Q: How does an antibody grip a site where hydrophobic side chains lie among charged residues and exposed backbone? It has to cover the greasy parts while leaving polar groups with partners or water. The target here is a STAS/SEC14 domain-containing protein from Mesorhizobium.

Target: MIEMISAPQNVAAFRVTGTVTADDYDRVIPAIEAKLSDHKDIGVLTDLTDFEDMTAGALRRDLQYGLSKLGELHRFKRAAVISDKQWIKAATEMTDALFPQIEARVFPEDEKAQALKWVAGVQ

Starting antibody Fv: VH: QVQLVQSGAEVKKPGASVKVSCKGSGYTLNDFDLHWVRQAPGQRLEWIGEIFPFFGVAYYNQKFKGRVTLTVDISASTAYMELSSLRSEDTAVYYCARYDIITPFGVDKVVWGQGTLVTVSS VL: DVVMTQSPLSLPVTPGEPASISCRSSQSLEDSKGANDRNWYLQKPGQSPQLLIYGVSNRASGVPDRFSGSGSGTDFTLKISRVEAEDVGVYYCMQDNGNTDTFGQGTKVEIK

Computed backbone of the complex, before any changes:
């Protein structure tokens, strides 16, 4: 399940719990598009504290959306991920190295405020 | 039904501090930003600041520069506004308000607390 | 800081007649980092403010369709197509520019 978190207007923030399904993207994609329509550049924050896994349908939706945005990656200036899990940290560091247009960081689960302040600084 | 219930009226002397509470019910406090607004007698509404409870991050109207602190106690479903170094012009009704977070057009629902009268008398 | 200026500040009305309240922001909507939060509130005597219009033109839940909002750039208008006695109170415009919420001075609507 993916749920919106209240955040500053230039930040799209999500809490991920349990299993992510394709239906979750019916809420996520419009929320991101609304932020993009209102701001030249946005930050994205994802709390993965309670993330377990995702369905093949969810992965397909994520990849489809990512591919649809390849010409607009520069508009996603910063990506913050909240997790204590080492494999998420490693995956985020690899993604950051591959996509230099997007500055990506992992924050510990007790540094939510720091994550928000960093990601919101994308002016 | 979503409700915000504020603490009772207070009378303070200049230089004191006041802490107003705002208890939320019928929703998860963590999921929505909370705003604080005041209204002096016969004057306009004045925005004090907002807090994003999930993050514990607050943003303030610069007019109150260093005198206001917004906090939350998630376990008690209660938000707090503390205003220090009180002056006579701080006499006002203080409101908490919850805004919904998601539309392309901004807020489509706002729930207000009943207001808390703070009187600062010399 | 953003300044919101309402006109008129006092609006005596006869029930059944239309009413119009203007609000001007010192900051264009396009310049507010894309924030589209132009709201209108009604504060009835002795009550908390209630949201009427959000995002320039959208009626809040439960608000009668005699209320409408419009505007662009710096200029925004609230219209009441047919004023009713229950519509008396003080009307405020508000802008959220991503950093600060700013209210107008208020327009007192009262029966002649």
């Amino acid at each position: 399940m993916i749920e919106m978190i209240s955040a500053p207007q230039n930040v799209a923030a999500f809490r991920v719990t349990g299993t992510v399904t394709a239906d979750d993207y019916d809420r996520v994609i419009p929320a991101i598009e609304a932020k993009l329509s209102d701001h030249k550049d946005i930050g994205v924050l994802t709390d993965l504290t309670d993330f377990e896994d995702m369905t093949a349908g969810a992965l397909r939706r994520d990849l489809q959306y990512g591919l649809s945005k390849l010409g607009e990656l520069h508009r996603f200036k910063r990506a913050a991920v909240i997790s204590d899990k080492q494999w998420i940290k490693a995956a985020t560091e690899m993604t950051d190295a591959l996509f230099p247009q997007i500055e990506a960081r992992v924050f510990p689960e007790d540094e939510k405020a720091q994550a928000l302040k960093w990601v919101a600084g994308v002016q | 039904q979503v409700q915000l219930v504020q603490s009772g009226a207070e009378v303070k002397k200049p230089g004191a501090s006041v802490k107003v509470s705002c208890k939320g019910s019928g929703y998860t406090l963590n999921d929505f930003d909370l705003h604080w607004v005041r209204q002096a007698p016969g004057q306009r509404l004045e925005w004090i600041g907002e807090i994003f409870p999930f993050f514990g991050v607050a943003y303030y109207n610069q007019k109150f520069k260093g005198r206001v602190t917004l906090t939350v106690d998630i376990s008690a479903s209660t938000a707090y506004m503390e205003l220090s170094s009180l002056r006579s012009e701080d006499t006002a009704v203080y409101y908490c308000a919850r805004y919904d977070i998601i539309t392309p057009f901004g807020v489509d629902k706002v729930v207000w607390g009943q207001g808390t009268l703070v009187t600062v008398s010399s | 800081d953003v300044v919101m200026t309402q006109s008129p500040l006092s609006l005596p009305v006869t029930p059944g007649e239309p009413a119009s309240i203007s609000c001007r922001s010192s900051q264009s909507l396009e310049d507010s980092k894309g924030a589209n939060d132009r709201n209108w509130y009604l504060q009835k005597p002795g009550q908390s403010p209630q949201l009427l219009i959000y995002g320039v033109s959208n009626r809040a839940s439960g608000v009668p369709d005699r209320f409408s909002g419009s505007g662009s750039g710096t200029d925004f208008t609230l219209k009441i197509s047919r004023v009713e006695a229950e519509d008396v109170g003080v009307y405020y415009c508000m802008q959220d520019n991503g950093n600060t919420d700013t209210f107008g001075q208020g327009t007192k609507v009262e029966i002649k």

Numbering runs sequentially along each chain. What does heavy F to I at position 52 do?

A: Every structure and binding effect here is computed, not measured. Heavy F52, in CDR-H2, lies against target loop residues S6, A7 and P8. The variant is predicted to bind far worse. It has no reliable pose, but a branched side chain may be a poor replacement for a flat ring. The start remains the parent, meaning the best design so far.

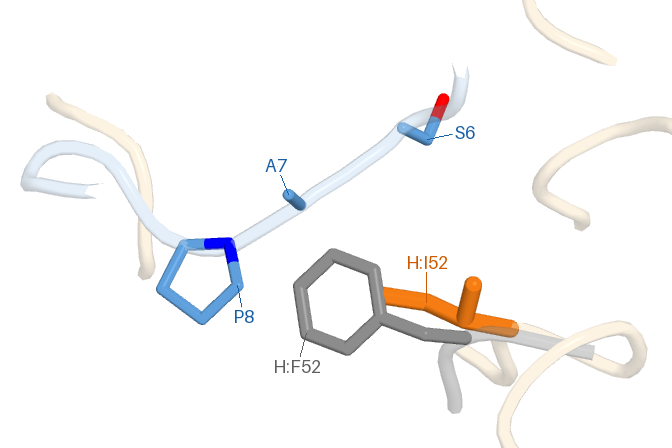
Heavy F to I at position 52 beside target S6, A7 and P8, with the old side chain gray, the new orange and target residues blue. Each close-up shows one of several predicted models, with close polar atoms joined by dashes; the discussion ignores those that don't recur across predictions.

Q: And heavy F to L at position 55?

A: Heavy F55, also in CDR-H2, nestles among target I5, L45, K112 and L116. The modelled interaction gets much weaker, with no dependable placement. Leucine is hydrophobic too, so size or shape probably matters here.

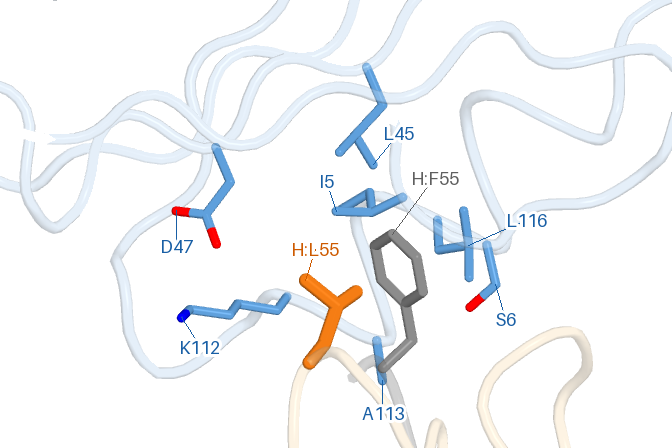
Heavy F to L at position 55, near target I5, L45, K112 and L116.

Q: What about heavy I to P at position 102 with light N to Y at position 97?

A: Heavy I102 contacts target M4, while light N97 has no consistent partner. The pair is predicted to strengthen binding and enters the parent. Heavy P102 only grazes M4 and light Y97 finds no lasting contact, so the contacts don't explain the gain.

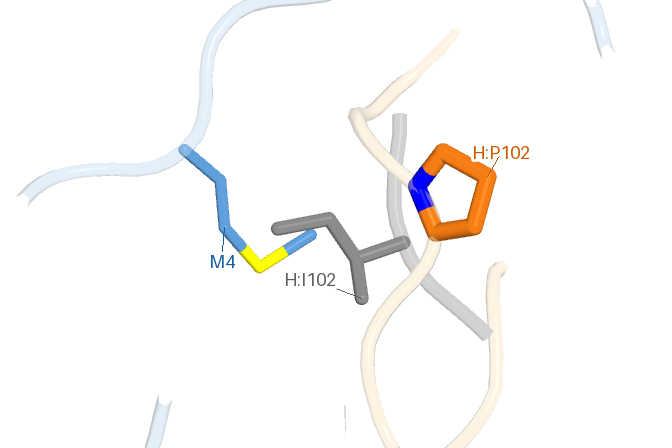
Heavy I to P at position 102, beside target M4.

Q: Suppose heavy D to V at position 31 accompanies heavy F to V at position 55?

A: Heavy D31 forms a salt bridge with target R15, and heavy F55 occupies the hydrophobic patch. This variant is far inferior by the score and cannot be placed reliably. Losing the charge, the ring or both could be responsible.

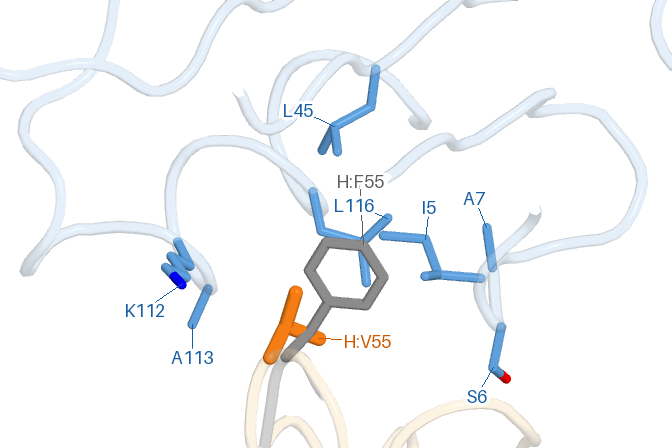
Heavy F to V at position 55, near target I5, L45, K112 and L116.

Q: How does heavy F to I at position 52 fare in the current parent?

A: The ring still rests on target S6, A7 and P8, and replacing it is again expected to hurt badly. No trustworthy pose emerges, so the two inherited substitutions apparently cannot compensate.

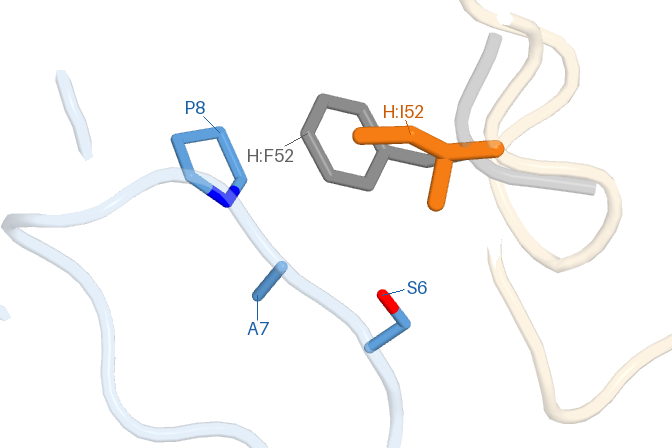
Heavy F to I at position 52, beside target S6, A7 and P8.

Q: And heavy F to I at position 52 with heavy F to V at position 55?

A: One ring covers the target's S6 to P8 stretch, the other its patch around L45. The design is predicted to bind far worse. Its placement is uncertain, as in the earlier rounds that remove either ring.

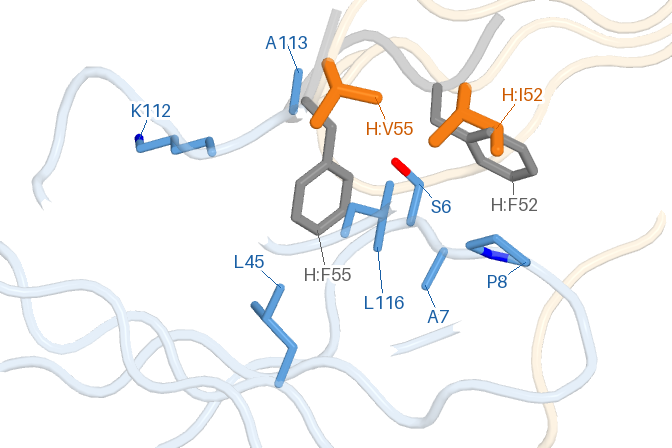
Heavy F to I at position 52 and F to V at position 55, near target S6, P8, L45 and L116.

Q: What if heavy F to I at position 52 comes with light K to N at position 33?

A: Heavy F52 lies along target S6 to P8, and in this parent light K33 touches target H39. The modelled interaction gets far weaker, without a credible pose. The heavy substitution does that alone, so this says little about the light one.

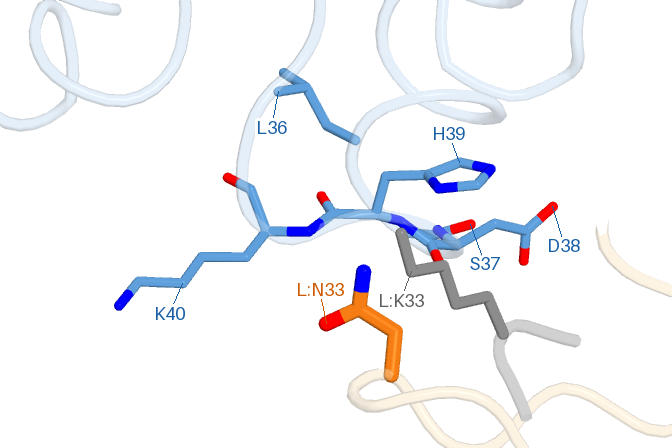
Light K to N at position 33, with the variant laid onto the parent's pose near target L36 through K40.

Q: What comes of heavy F to I at position 32 with heavy F to Y at position 52?

A: Heavy F32 just brushes target S6, while heavy F52 covers S6, A7 and P8. Predicted binding is about the same, and the parent stays. Both new residues keep the old contacts, suggesting that position 52 accepts either aromatic ring.

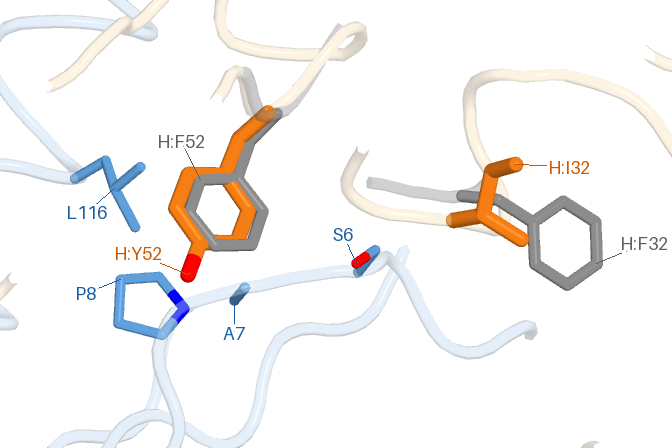
Heavy F to Y at position 52 and F to I at position 32, with target S6, A7, P8 and L116.

Q: And heavy F to W at position 55 with light K to N at position 33?

A: Heavy F55 contacts target I5, L45, K112 and L116, and light K33 meets target H39. The pair is superior by the score and carries forward.

Heavy W55 keeps those contacts, reaches target A13 and I82, and hydrogen-bonds to the backbone of S6, while its own backbone bonds with that of A113. Light N33 lies against target H39, K40 and D41, with hydrogen bonds involving backbone groups. Heavy D31 also gains contact with target I5. The larger indole plausibly fills the patch better, but either substitution could supply the gain.

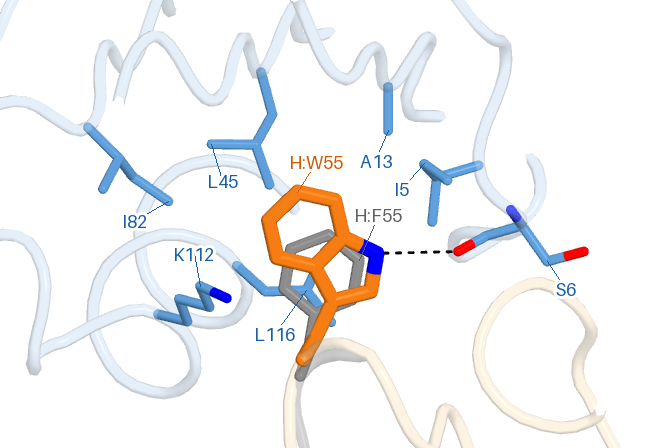
Heavy F to W at position 55, among target I5, S6, A13, L45, I82, K112 and L116.

Q: What does heavy I to L at position 101 do?

A: Heavy I101, in CDR-H3, only skims target S6 in this parent. The modelled interaction is essentially unchanged, so isoleucine stays. Leucine reaches target M4, I5 and S6, which shows that added contact need not improve a prediction.

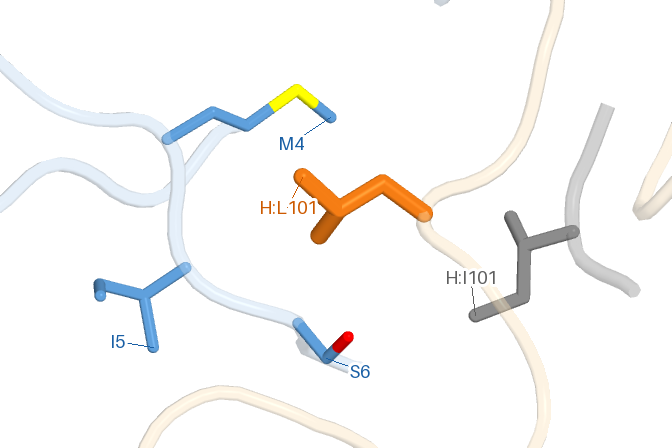
Heavy I to L at position 101, with the parent laid onto the new pose beside target M4, I5 and S6.

Q: How about heavy W to M at position 55 with light Y to Q at position 97?

A: Heavy W55 spans the hydrophobic patch and bonds to target backbone, whereas light Y97 has no stable contact. The pair is predicted to weaken binding greatly, leaving no reliable pose. Exchanging the rigid indole for a slim, flexible chain seems the likelier cause, though it isn't isolated.

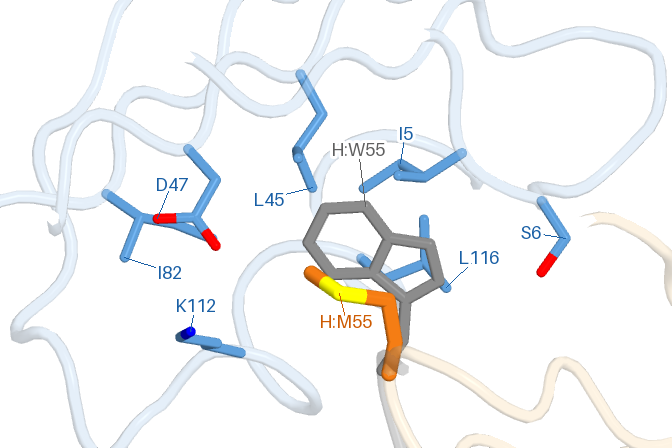
Heavy W to M at position 55, near target I5, L45, I82 and L116.

Q: And heavy I to F at position 101?

A: Heavy I101 still makes only glancing contact with target S6. This substitution is expected to help, and it joins the parent. Heavy F101 lies across target M4, I5 and S6, and light A35 gains a hydrogen bond with target D38, backbone to backbone. Leucine reaches the same residues, so the advantage may come from the ring's broad, flat face.

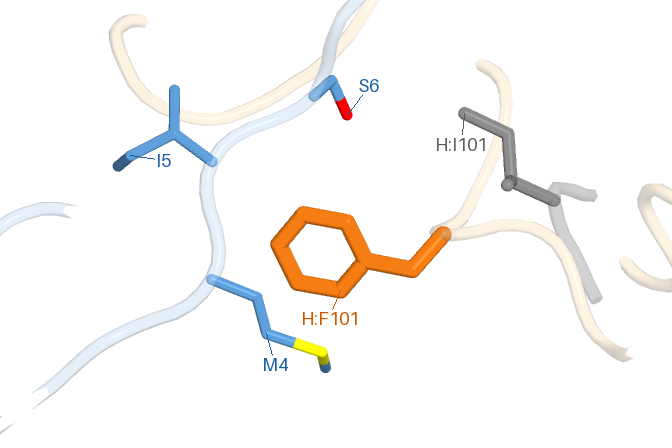
Heavy I to F at position 101, beside target M4, I5 and S6.

Q: What about heavy P to I at position 104?

A: Heavy P104 rests on A34 in a target helix. The variant is predicted to bind better and becomes the parent. Heavy I104 contacts target E33 and A34 and makes a backbone hydrogen bond to S37. Light N36 now bonds to target S37 and touches D38, and heavy D33 settles against target S6, although the light A35 bond disappears. Removing proline frees a backbone NH and relaxes a constraint, which may let the loop fit the helix.

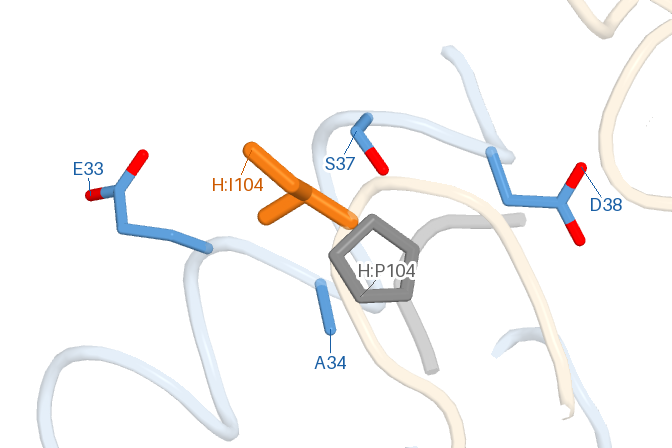
Heavy P to I at position 104, near target E33, A34, S37 and D38.

Q: Suppose heavy W to Y at position 55 comes with heavy F to S at position 101?

A: Heavy W55 fills the patch around target L45, and heavy F101 covers target M4 to S6. The result is far inferior by the score. The pose shifts: heavy Y55 lacks tryptophan's hydrogen bonds and its reach to target A13 and I82, and heavy S101 has no lasting contact. Heavy D31 and I104 also lose touch with target I5 and E33, respectively. Both smaller side chains may contribute.

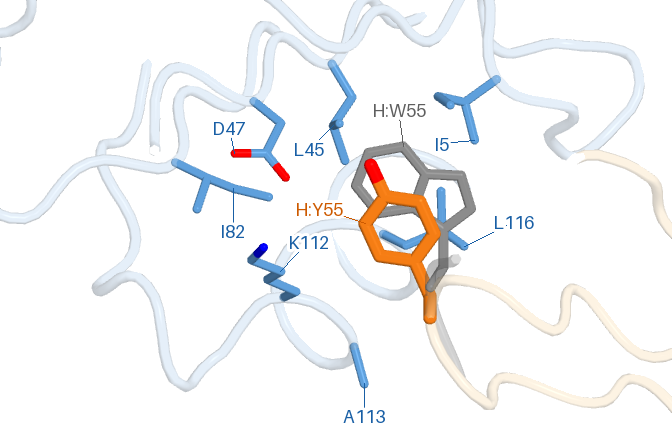
Heavy W to Y at position 55, near target I5, L45, I82, K112 and L116.

Q: And heavy F to Y at position 101?

A: Heavy F101 sits against target M4, I5 and S6. Adding the hydroxyl is predicted to weaken binding sharply. Heavy Y101 holds no steady contact, heavy D31 loses its salt bridge, and heavy I104 loses target E33 and S37. Light N33 gains a bond to target D41 and light D37 touches target Q9, apparently without compensating. The hydroxyl may lack room or a polar partner.

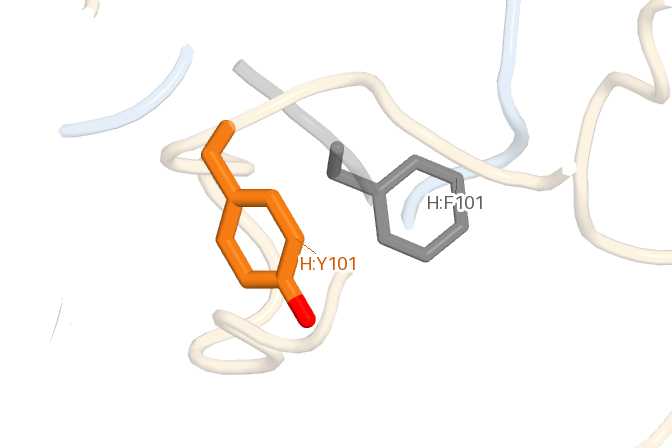
Heavy F to Y at position 101, with the parent laid onto the new pose.

Q: Which design comes out best overall?

A: The one carrying heavy W55, F101, P102 and I104 with light N33 and Y97. It is predicted to bind far better than the start, with a confidently modelled interface.

Its sequence: VH: QVQLVQSGAEVKKPGASVKVSCKGSGYTLNDFDLHWVRQAPGQRLEWIGEIFPFWGVAYYNQKFKGRVTLTVDISASTAYMELSSLRSEDTAVYYCARYDFPTIFGVDKVVWGQGTLVTVSS VL: DVVMTQSPLSLPVTPGEPASISCRSSQSLEDSNGANDRNWYLQKPGQSPQLLIYGVSNRASGVPDRFSGSGSGTDFTLKISRVEAEDVGVYYCMQDYGNTDTFGQGTKVEIK

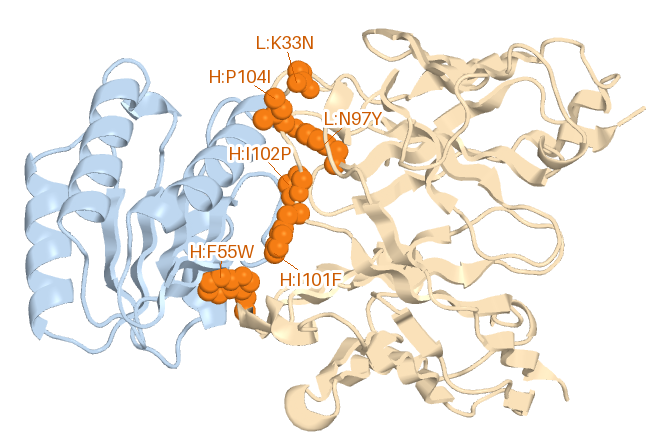
The final complex, with the target pale blue, the binder pale orange and side chains that differ from the start as orange spheres.

Q: So what does this target want from a binder?

A: The predictions favor aromatic side chains at the heart of the interface: F or Y at heavy 52 against target S6 to P8, a large ring at heavy 55 in the patch around target L45, and F at heavy 101 over target M4 to S6. The best design has W at heavy 55, though its gain is shared with light N33.

Around these, they favor I at heavy 104 against the target helix, and the best model keeps polar partners at the edges: heavy D31 for target R15, light N33 and N36 for target S37, and light D96 for target Q9. They argue against smaller aliphatic residues at heavy 52 or 55, and against adding a hydroxyl to the ring at heavy 101.